# Pairing charge and hydrophobic packing on a Treponema Hpt domain

This site posed a problem of mixed chemistry. Its largely helical surface placed phenylalanine, leucine and methionine among charged and polar side chains, so a binder had to cover nonpolar surface without stranding the polar groups beside it. The target was an Hpt domain-containing protein from Treponema sp., and the starting design was a 90-residue minibinder.

Target sequence: MTIRECYEKSGEDFNEVYERLLSEDRIIRFAIKFFETPEFSELEKALEEKNADAAFRAAHTFKGNALSMGFLVLAQKVSDIVELLRPRPSAEPGLDEALALFKDFKTEYERIKDIFQELQ

Starting binder sequence: QKKKKKKKKKKKFKKLMKKLNKLLNKYVKKHPKDPYFGKSSSSGEEYYEAMEDARDFLRKFEDDEEELKKFIESLANDPEALKDFIKDYL

The predicted pose of the binder on its target:
């Protein structure tokens, strides 16, 4: 599959990613690195350990990376987790709700990862 | 020789990040009414956090210096792409 076909199969707009990253070859290189980096597994581990601060940091970094790569659905799903975990003076972090949302987020992440494993 | 090569790559990465910071500062000065960067003379903390997160993303490509350099040069020639890239981390 080409990089354009991977984005289209994911349901994302390759042209918008191109306008952001400015080179098809760069998009390919950055996509490969996106799925190699540890932020997904760090978020998963932090949620399992109920470490709200670590989970927030991993989720927030993942969101920025997902937006930069044009994975908008994935970015929205992790953004909801970010907001549940964001430190607030008058509220406890929503760890239980974040864990519940994590299932759908993980499903979407793995779906896109499997598509991009077909990249040539 | 691996330690010298790695140390040289870190120095070059730092130079590229300084260039990125200068480009963003120039954009912010030219666009004081931008809805994301111009709304807050007082949101310098969010701005620094966004720059730090963007730097951390680009660090993943520290070993691919030629591509990283080309990307930063592309942002230098496209202020809207620069804005959108950093906005992703706000």
């Amino acid at each position: 599959m080409t990089i354009r076909e991977c984005y289209e199969k994911s349901g994302e707009d390759f042209n918008e990613v191109y306008e952001r990253l400015l080179s098809e070859d760069r998009i390919i290189r950055f996509a490969i690195k996106f799925f190699e980096t540890p932020e997904f597994s760090e978020l998963e581990k932090a949620l399992e350990e109920k470490n709200a601060d670590a989970a927030f940091r991993a989720a927030h970094t993942f969101k920025g990376n997902a937006l930069s790569m044009g994975f908008l659905v994935l970015a929205q799903k992790v953004s909801d987790i970010v907001e549940l975990l964001r430190p607030r003076p008058s509220a406890e972090p929503g760890l239980d709700e974040a864990l519940a949302l994590f299932k759908d987020f993980k499903t979407e992440y793995e779906r896109i990862k499997d598509i991009f494993q077909e990249l040539q | 020789q691996k330690k010298k090569k790695k140390k040289k790559k870190k120095k070059k990465f730092k130079k590229l990040m300084k260039k990125l910071n200068k480009l963003l500062n120039k954009y912010v000065k030219k666009h004081p009414k931008d809805p994301y960067f111009g709304k807050s003379s007082s949101s310098g903390e969010e701005y620094y956090e966004a720059m730090e997160d963007a730097r951390d993303f680009l660090r993943k490509f520290e070993d691919d210096e030629e591509e990283l350099k080309k990307f930063i040069e592309s942002l230098a020639n496209d202020p809207e792409a620069l804005k959108d890239f950093i906005k992703d981390y706000l």

Every structure and binding effect described here was computed, not measured. Each trial made one replacement in the binder and was compared with the baseline, the best design up to that point.

## Trial 1: Ser74Leu

With Ser74Leu, predicted binding suffered. Ser74, in the binder's third helix, had only grazed target Leu22 and Arg26, and the variant could not be placed reliably on the target. A branched hydrocarbon may have been a poor neighbor for the arginine's charge.

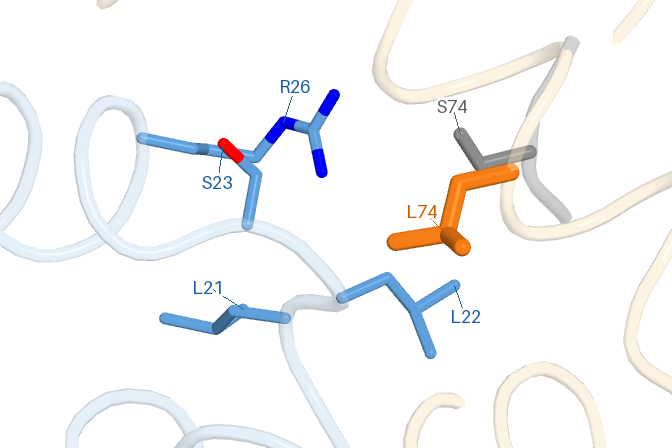
Ser74Leu is overlaid on the earlier pose near target Leu21, Leu22 and Arg26, with the old side chain gray, the new one orange and target residues blue. In every panel, a dashed line is a polar contact in that particular model; the discussion ignores those that don't recur across predictions.

## Trial 2: Tyr89Phe

Per the model, Tyr89Phe probably did not alter affinity. Tyr89, in the fourth helix, had rested against target Gly64 and Asn65 and hydrogen-bonded to Asn65 and Ser68. Phenylalanine, lacking the hydroxyl, kept only the Gly64 contact, which suggested that those bonds brought little net benefit here. The baseline retained tyrosine.

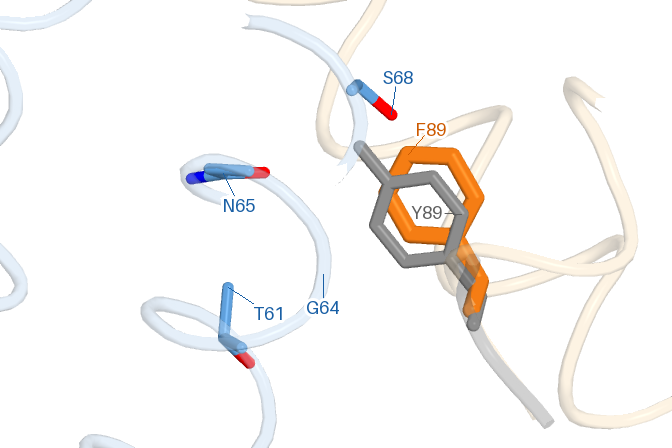
Tyr89Phe is shown with target Thr61, Gly64, Asn65 and Ser68.

## Trial 3: Phe71Met

In this model, Phe71Met appeared to leave the binder worse at binding the target. From the third helix, Phe71 had lain against target Leu21, Arg26 and Phe30. The variant's position was uncertain, perhaps because a flexible methionine could not supply the ring's broad, rigid face.

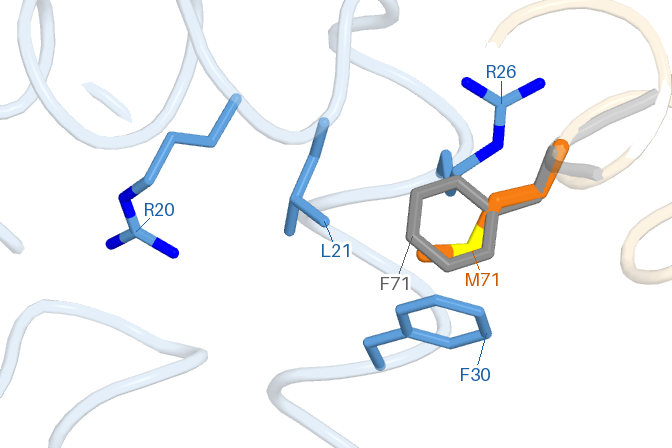
Phe71Met is shown with target Arg20, Leu21, Arg26 and Phe30.

## Trial 4: Phe85Arg

The Phe85Arg variant probably bound less well, according to the prediction. Phe85, in the fourth helix, had only brushed target Ser68, and no dependable arrangement emerged with arginine. So light a contact did not explain the loss, though the ring may have supported the binder's own fold.

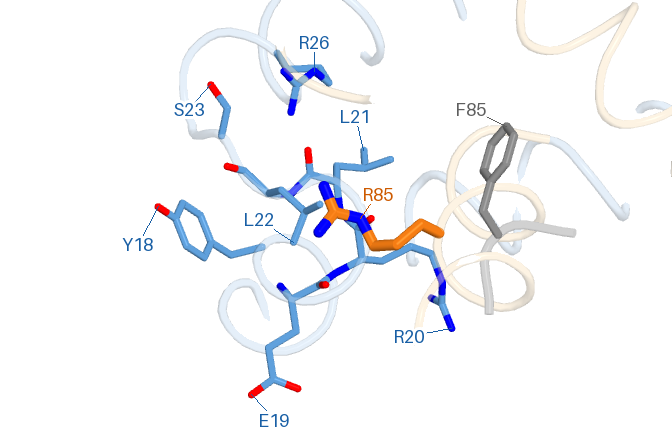
Phe85Arg is overlaid on the earlier pose near target Arg20, Leu21, Leu22 and Arg26.

## Trial 5: Lys70Tyr

Lys70Tyr, when placed in the baseline, shifted predicted binding unfavorably. Lys70, in the third helix, had made marginal contact with target Arg26, and the tyrosine variant found no well-defined fit. The contacts left this result unexplained.

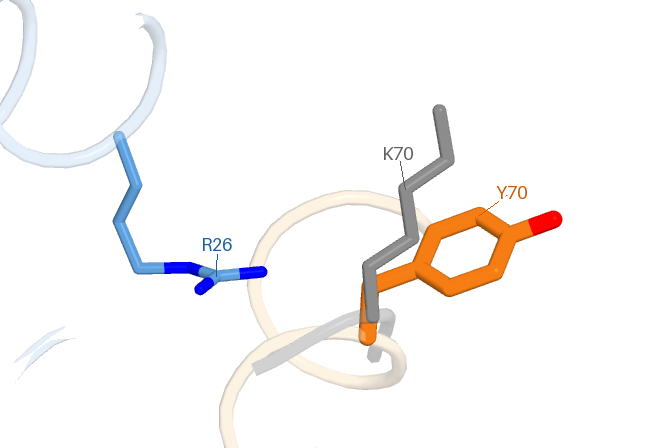
Lys70Tyr is overlaid on the earlier pose beside target Arg26.

## Trial 6: Lys60Asp

With Lys60Asp, modelled binding declined. Lys60, in the second helix, had leaned on target Thr37 and formed a salt bridge with Glu39. The variant had no trustworthy placement. Aspartate shortened the side chain and reversed its charge, which presumably cost the attraction to Glu39.

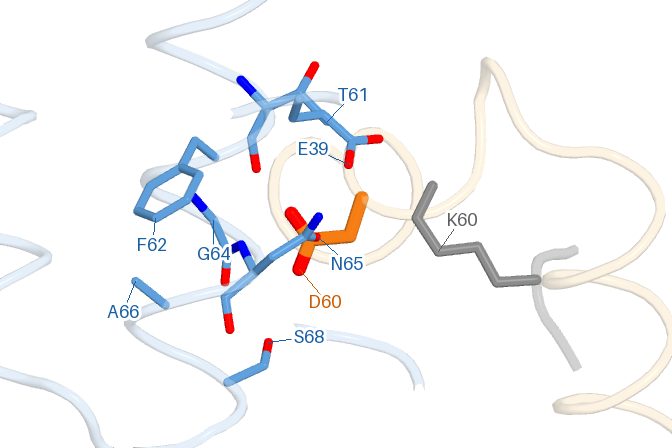
Lys60Asp is overlaid on the earlier pose near target Glu39, Thr61, Asn65 and Ser68.

## Trial 7: Asp78Leu

Per the model, Asp78Leu probably lowered affinity. Asp78, in a binder loop, had sat at the very edge of target Leu22. Leucine offered a hydrophobic partner, yet the resulting complex was poorly defined. The aspartate may have helped shape its loop, but the contacts gave no explanation.

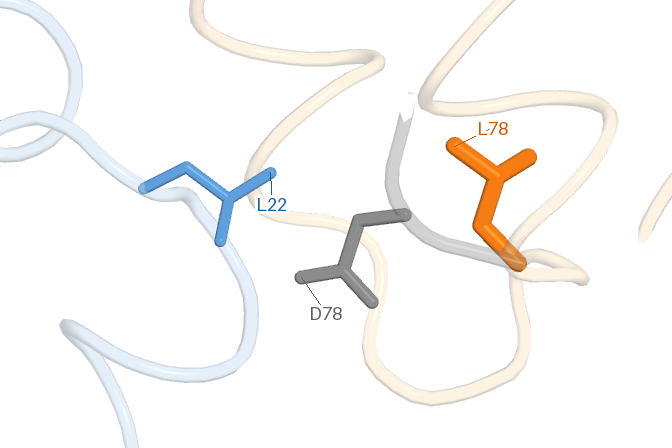
Asp78Leu is overlaid on the earlier pose beside target Leu22.

## Trial 8: Phe61Val

In this model, Phe61Val appeared to make the binder far better at binding the target. Valine, in the second helix, met the same target residues as phenylalanine had, Phe30 and Lys33, while the surrounding contacts changed. Binder Phe57 left target Phe30 and gained Ser68 and Met69, and binder Lys60 reached target Pro38. Binder Asp64 lost its salt bridge to target Arg29, and binder Glu67 no longer lay against target Arg26.

The smaller side chain plausibly let the helix settle into a better position while still covering nonpolar surface. This variant became the baseline.

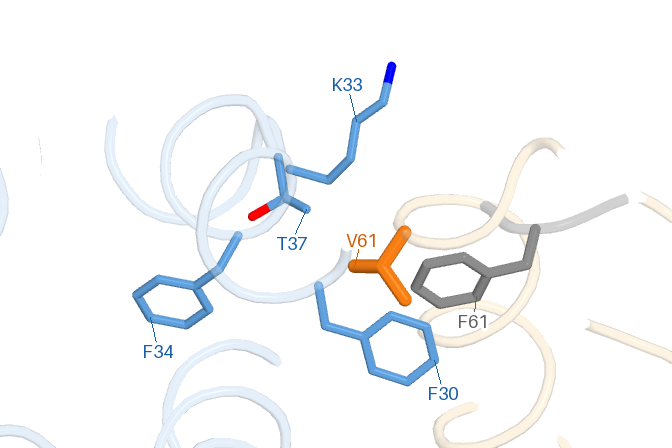
Phe61Val is shown with target Phe30, Lys33, Phe34 and Thr37, with the old binder overlaid on the new pose.

## Trial 9: Tyr89Phe

The Tyr89Phe variant, now carrying Val61, was predicted to bind far better. Tyrosine had contacted target Gly64 and Asn65, hydrogen-bonding to Ser68 and to both the side chain and backbone of Asn65. Phenylalanine gave up those bonds and nestled against Gly64 and Ser68. Binder Phe57 regained target Phe30, binder Phe85 met target Leu21, and binder Asp88 exchanged its hydrogen bond to target Ser68 for packing.

The same replacement had been about neutral in trial 2, so its value depended on position 61. Removing the hydroxyl may have allowed a snugger fit only after the second helix had resettled. The new baseline carried both Val61 and Phe89.

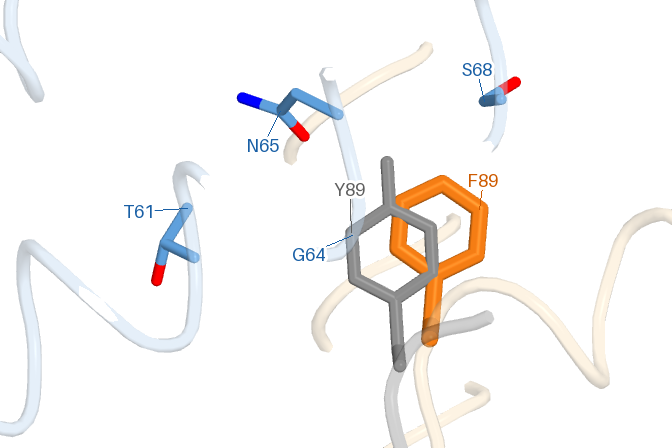
Tyr89Phe is shown with target Thr61, Gly64, Asn65 and Ser68.

## Trial 10: Lys60Gln

Lys60Gln, when placed in the baseline, shifted computed binding sharply for the worse. Lysine had run along target Thr37 and Pro38 while pairing with Glu39, and the glutamine variant could not be positioned with confidence. Since neutral glutamine and acidic aspartate had both lost ground, the positive charge, with the reach to deliver it, seemed important.

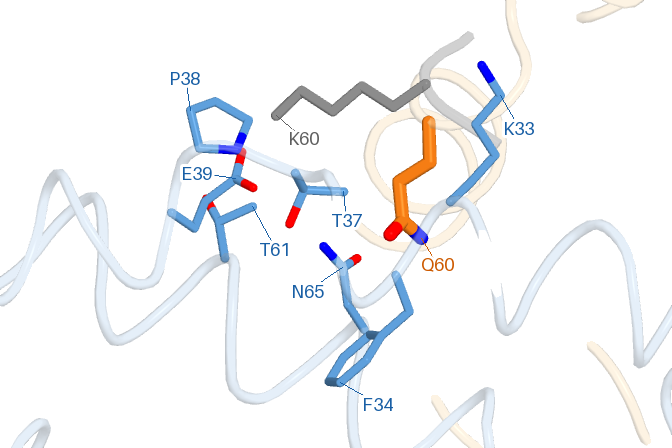
Lys60Gln is shown with target Lys33, Thr37, Pro38 and Glu39.

## Trial 11: Ser74Glu

With Ser74Glu, predicted binding was essentially unaffected. Serine had skimmed target Leu22, whereas glutamate formed a salt bridge with Arg26. Exposed ion pairs often gain little over their interactions with water, which could explain the tie. Together with the leucine result, this suggested a preference for polar side chains here. Ser74 stayed.

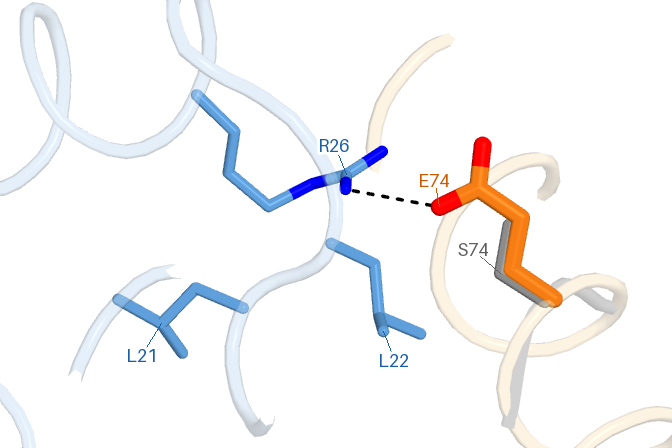
Ser74Glu is shown with target Leu21, Leu22 and Arg26.

## Trial 12: Phe71Met

Per the model, Phe71Met probably lowered affinity greatly in this baseline. Phe71 had been seated against target Leu21 and Arg26, and methionine again left the complex unresolved. Losses in both backgrounds suggested a need for the ring, which can cover a leucine and lie flat along an arginine.

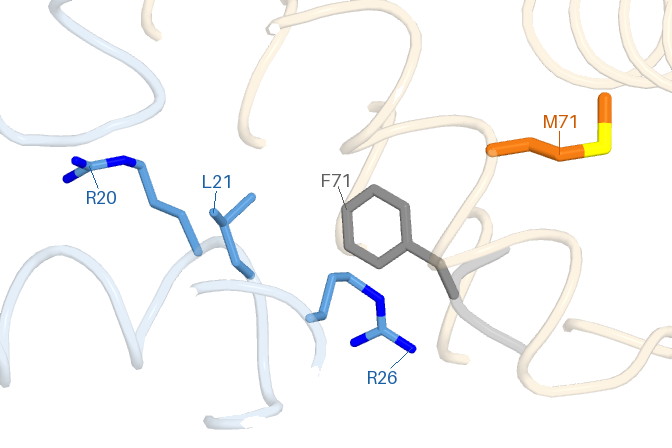
Phe71Met is overlaid on the earlier pose near target Arg20, Leu21 and Arg26.

## Trial 13: Phe85Leu

In this model, Phe85Leu appeared to leave the binder far worse at binding. The ring's contact with target Leu21 disappeared, and leucine only grazed Ser68. Binder Phe57 lost target Phe30, and binder Phe89 lost target Ser68. Binder Asp78 gained target Leu22, and binder Asp88 hydrogen-bonded to the side chain and backbone of target Ser68, but these gains did not compensate. Leucine was perhaps too small to hold the surrounding packing together.

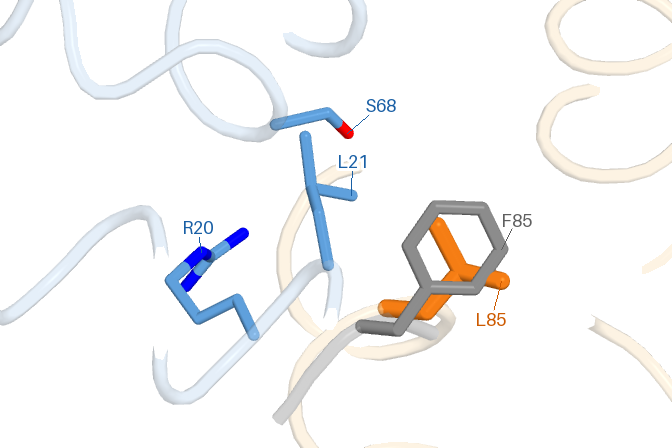
Phe85Leu is shown with target Arg20, Leu21 and Ser68.

## Trial 14: Phe85Glu

The Phe85Glu variant was expected to bind far worse. It replaced the ring against target Leu21 with a carboxylate, and no credible binding arrangement emerged. With arginine, leucine and glutamate all unfavorable, position 85 seemed to need a large aromatic side chain, possibly for the binder's fold as well as the interface.

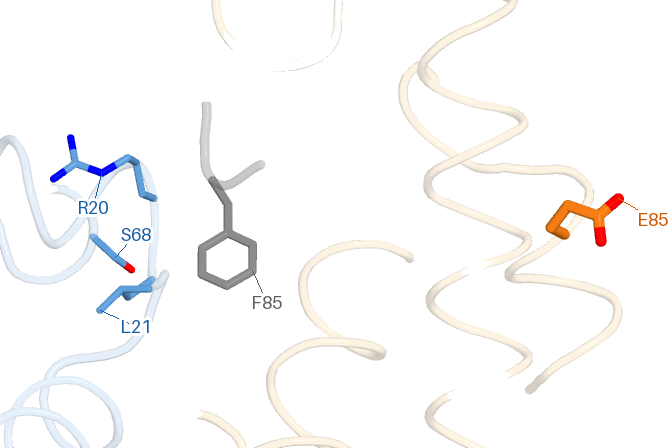
Phe85Glu is overlaid on the earlier pose near target Arg20, Leu21 and Ser68.

## Trial 15: Phe57Tyr

Phe57Tyr, when placed in the baseline, shifted predicted binding strongly downward. From the second helix, Phe57 had fitted among target Phe30, Asn65, Ser68 and Met69. Adding only a hydroxyl left the binder's placement in doubt. This enclosed spot may have had neither room for the extra oxygen nor a suitably placed hydrogen-bond partner.

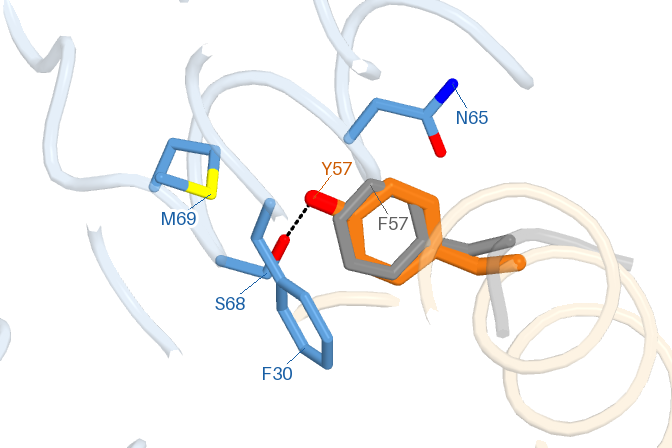
Phe57Tyr is shown with target Phe30, Asn65, Ser68 and Met69.

## Trial 16: Asp53Leu

With Asp53Leu, modelled binding weakened. Asp53, in the second helix, had hydrogen-bonded to target His60 in the starting design but was only loosely in contact with it by this stage. Leucine brushed His60 and Thr61 without packing firmly on either. These polar neighbors may have suited aspartate better, although such faint contacts left the cause uncertain.

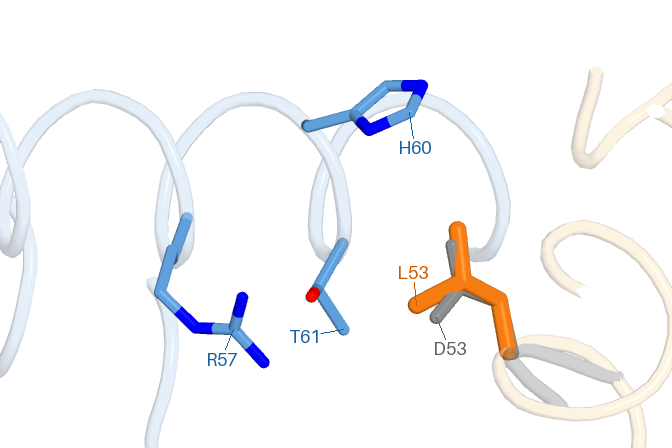
Asp53Leu is shown with target Arg57, His60 and Thr61.

## Trial 17: Glu62Met

Per the model, Glu62Met probably cut affinity severely. Glu62, in the loop after the second helix, had formed a salt bridge with target Arg29 while lying against Phe30. Methionine preserved the packing but lost the ion pair, which pointed to the charge as the valuable feature.

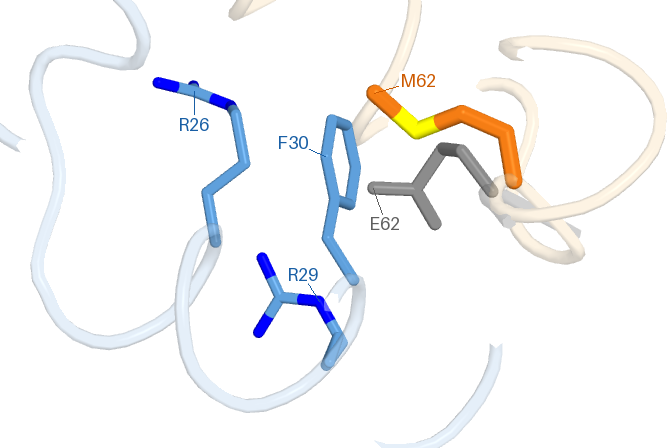
Glu62Met is shown with target Arg26, Arg29 and Phe30.

## The resulting design

The best design overall carried Phe61Val and Tyr89Phe. It was predicted to bind far better than the starting design, and its interface was modelled with confidence.

Final binder sequence: QKKKKKKKKKKKFKKLMKKLNKLLNKYVKKHPKDPYFGKSSSSGEEYYEAMEDARDFLRKVEDDEEELKKFIESLANDPEALKDFIKDFL

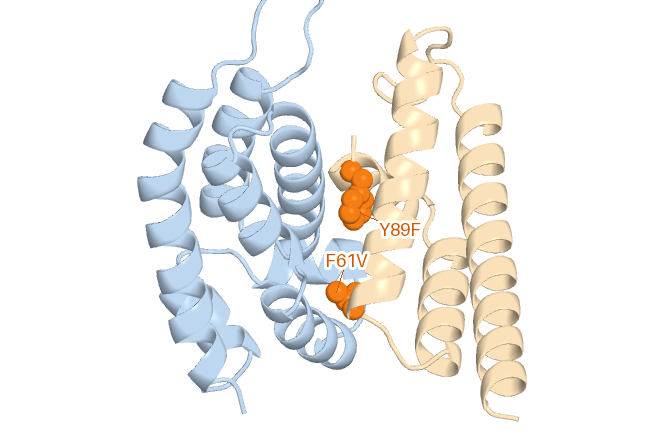
The final complex is shown with the target pale blue, the binder pale orange and the side chains that differ from the start as orange spheres.

## What this target wanted from a binder

The predictions favored a closely fitted hydrophobic center. Binder Phe57 sat among target Phe30, Asn65, Ser68 and Met69, while binder Phe71 and Phe85 covered target Leu21. Every alternative tried at those positions was unfavorable. Position 61 did better with compact valine against target Phe30 and Lys33. With that valine present, position 89 preferred phenylalanine to tyrosine over target Gly64 and Ser68.

Around that center, the predictions favored complementary charges, chiefly binder Lys60 toward target Glu39 and binder Glu62 toward target Arg29. The final model also paired binder Asp63, Glu67 and Asp88 with target Lys33, Arg29 and Arg20, respectively, though no trial tested those positions.

The models argued against neutralizing positions 60 or 62, adding a hydroxyl at 57, or placing leucine at the lightly contacting positions 53, 74 and 78 or tyrosine at 70. Extra polar bonds did not by themselves improve predicted binding, and a replacement that was neutral in one background was worth retesting once the packing had changed.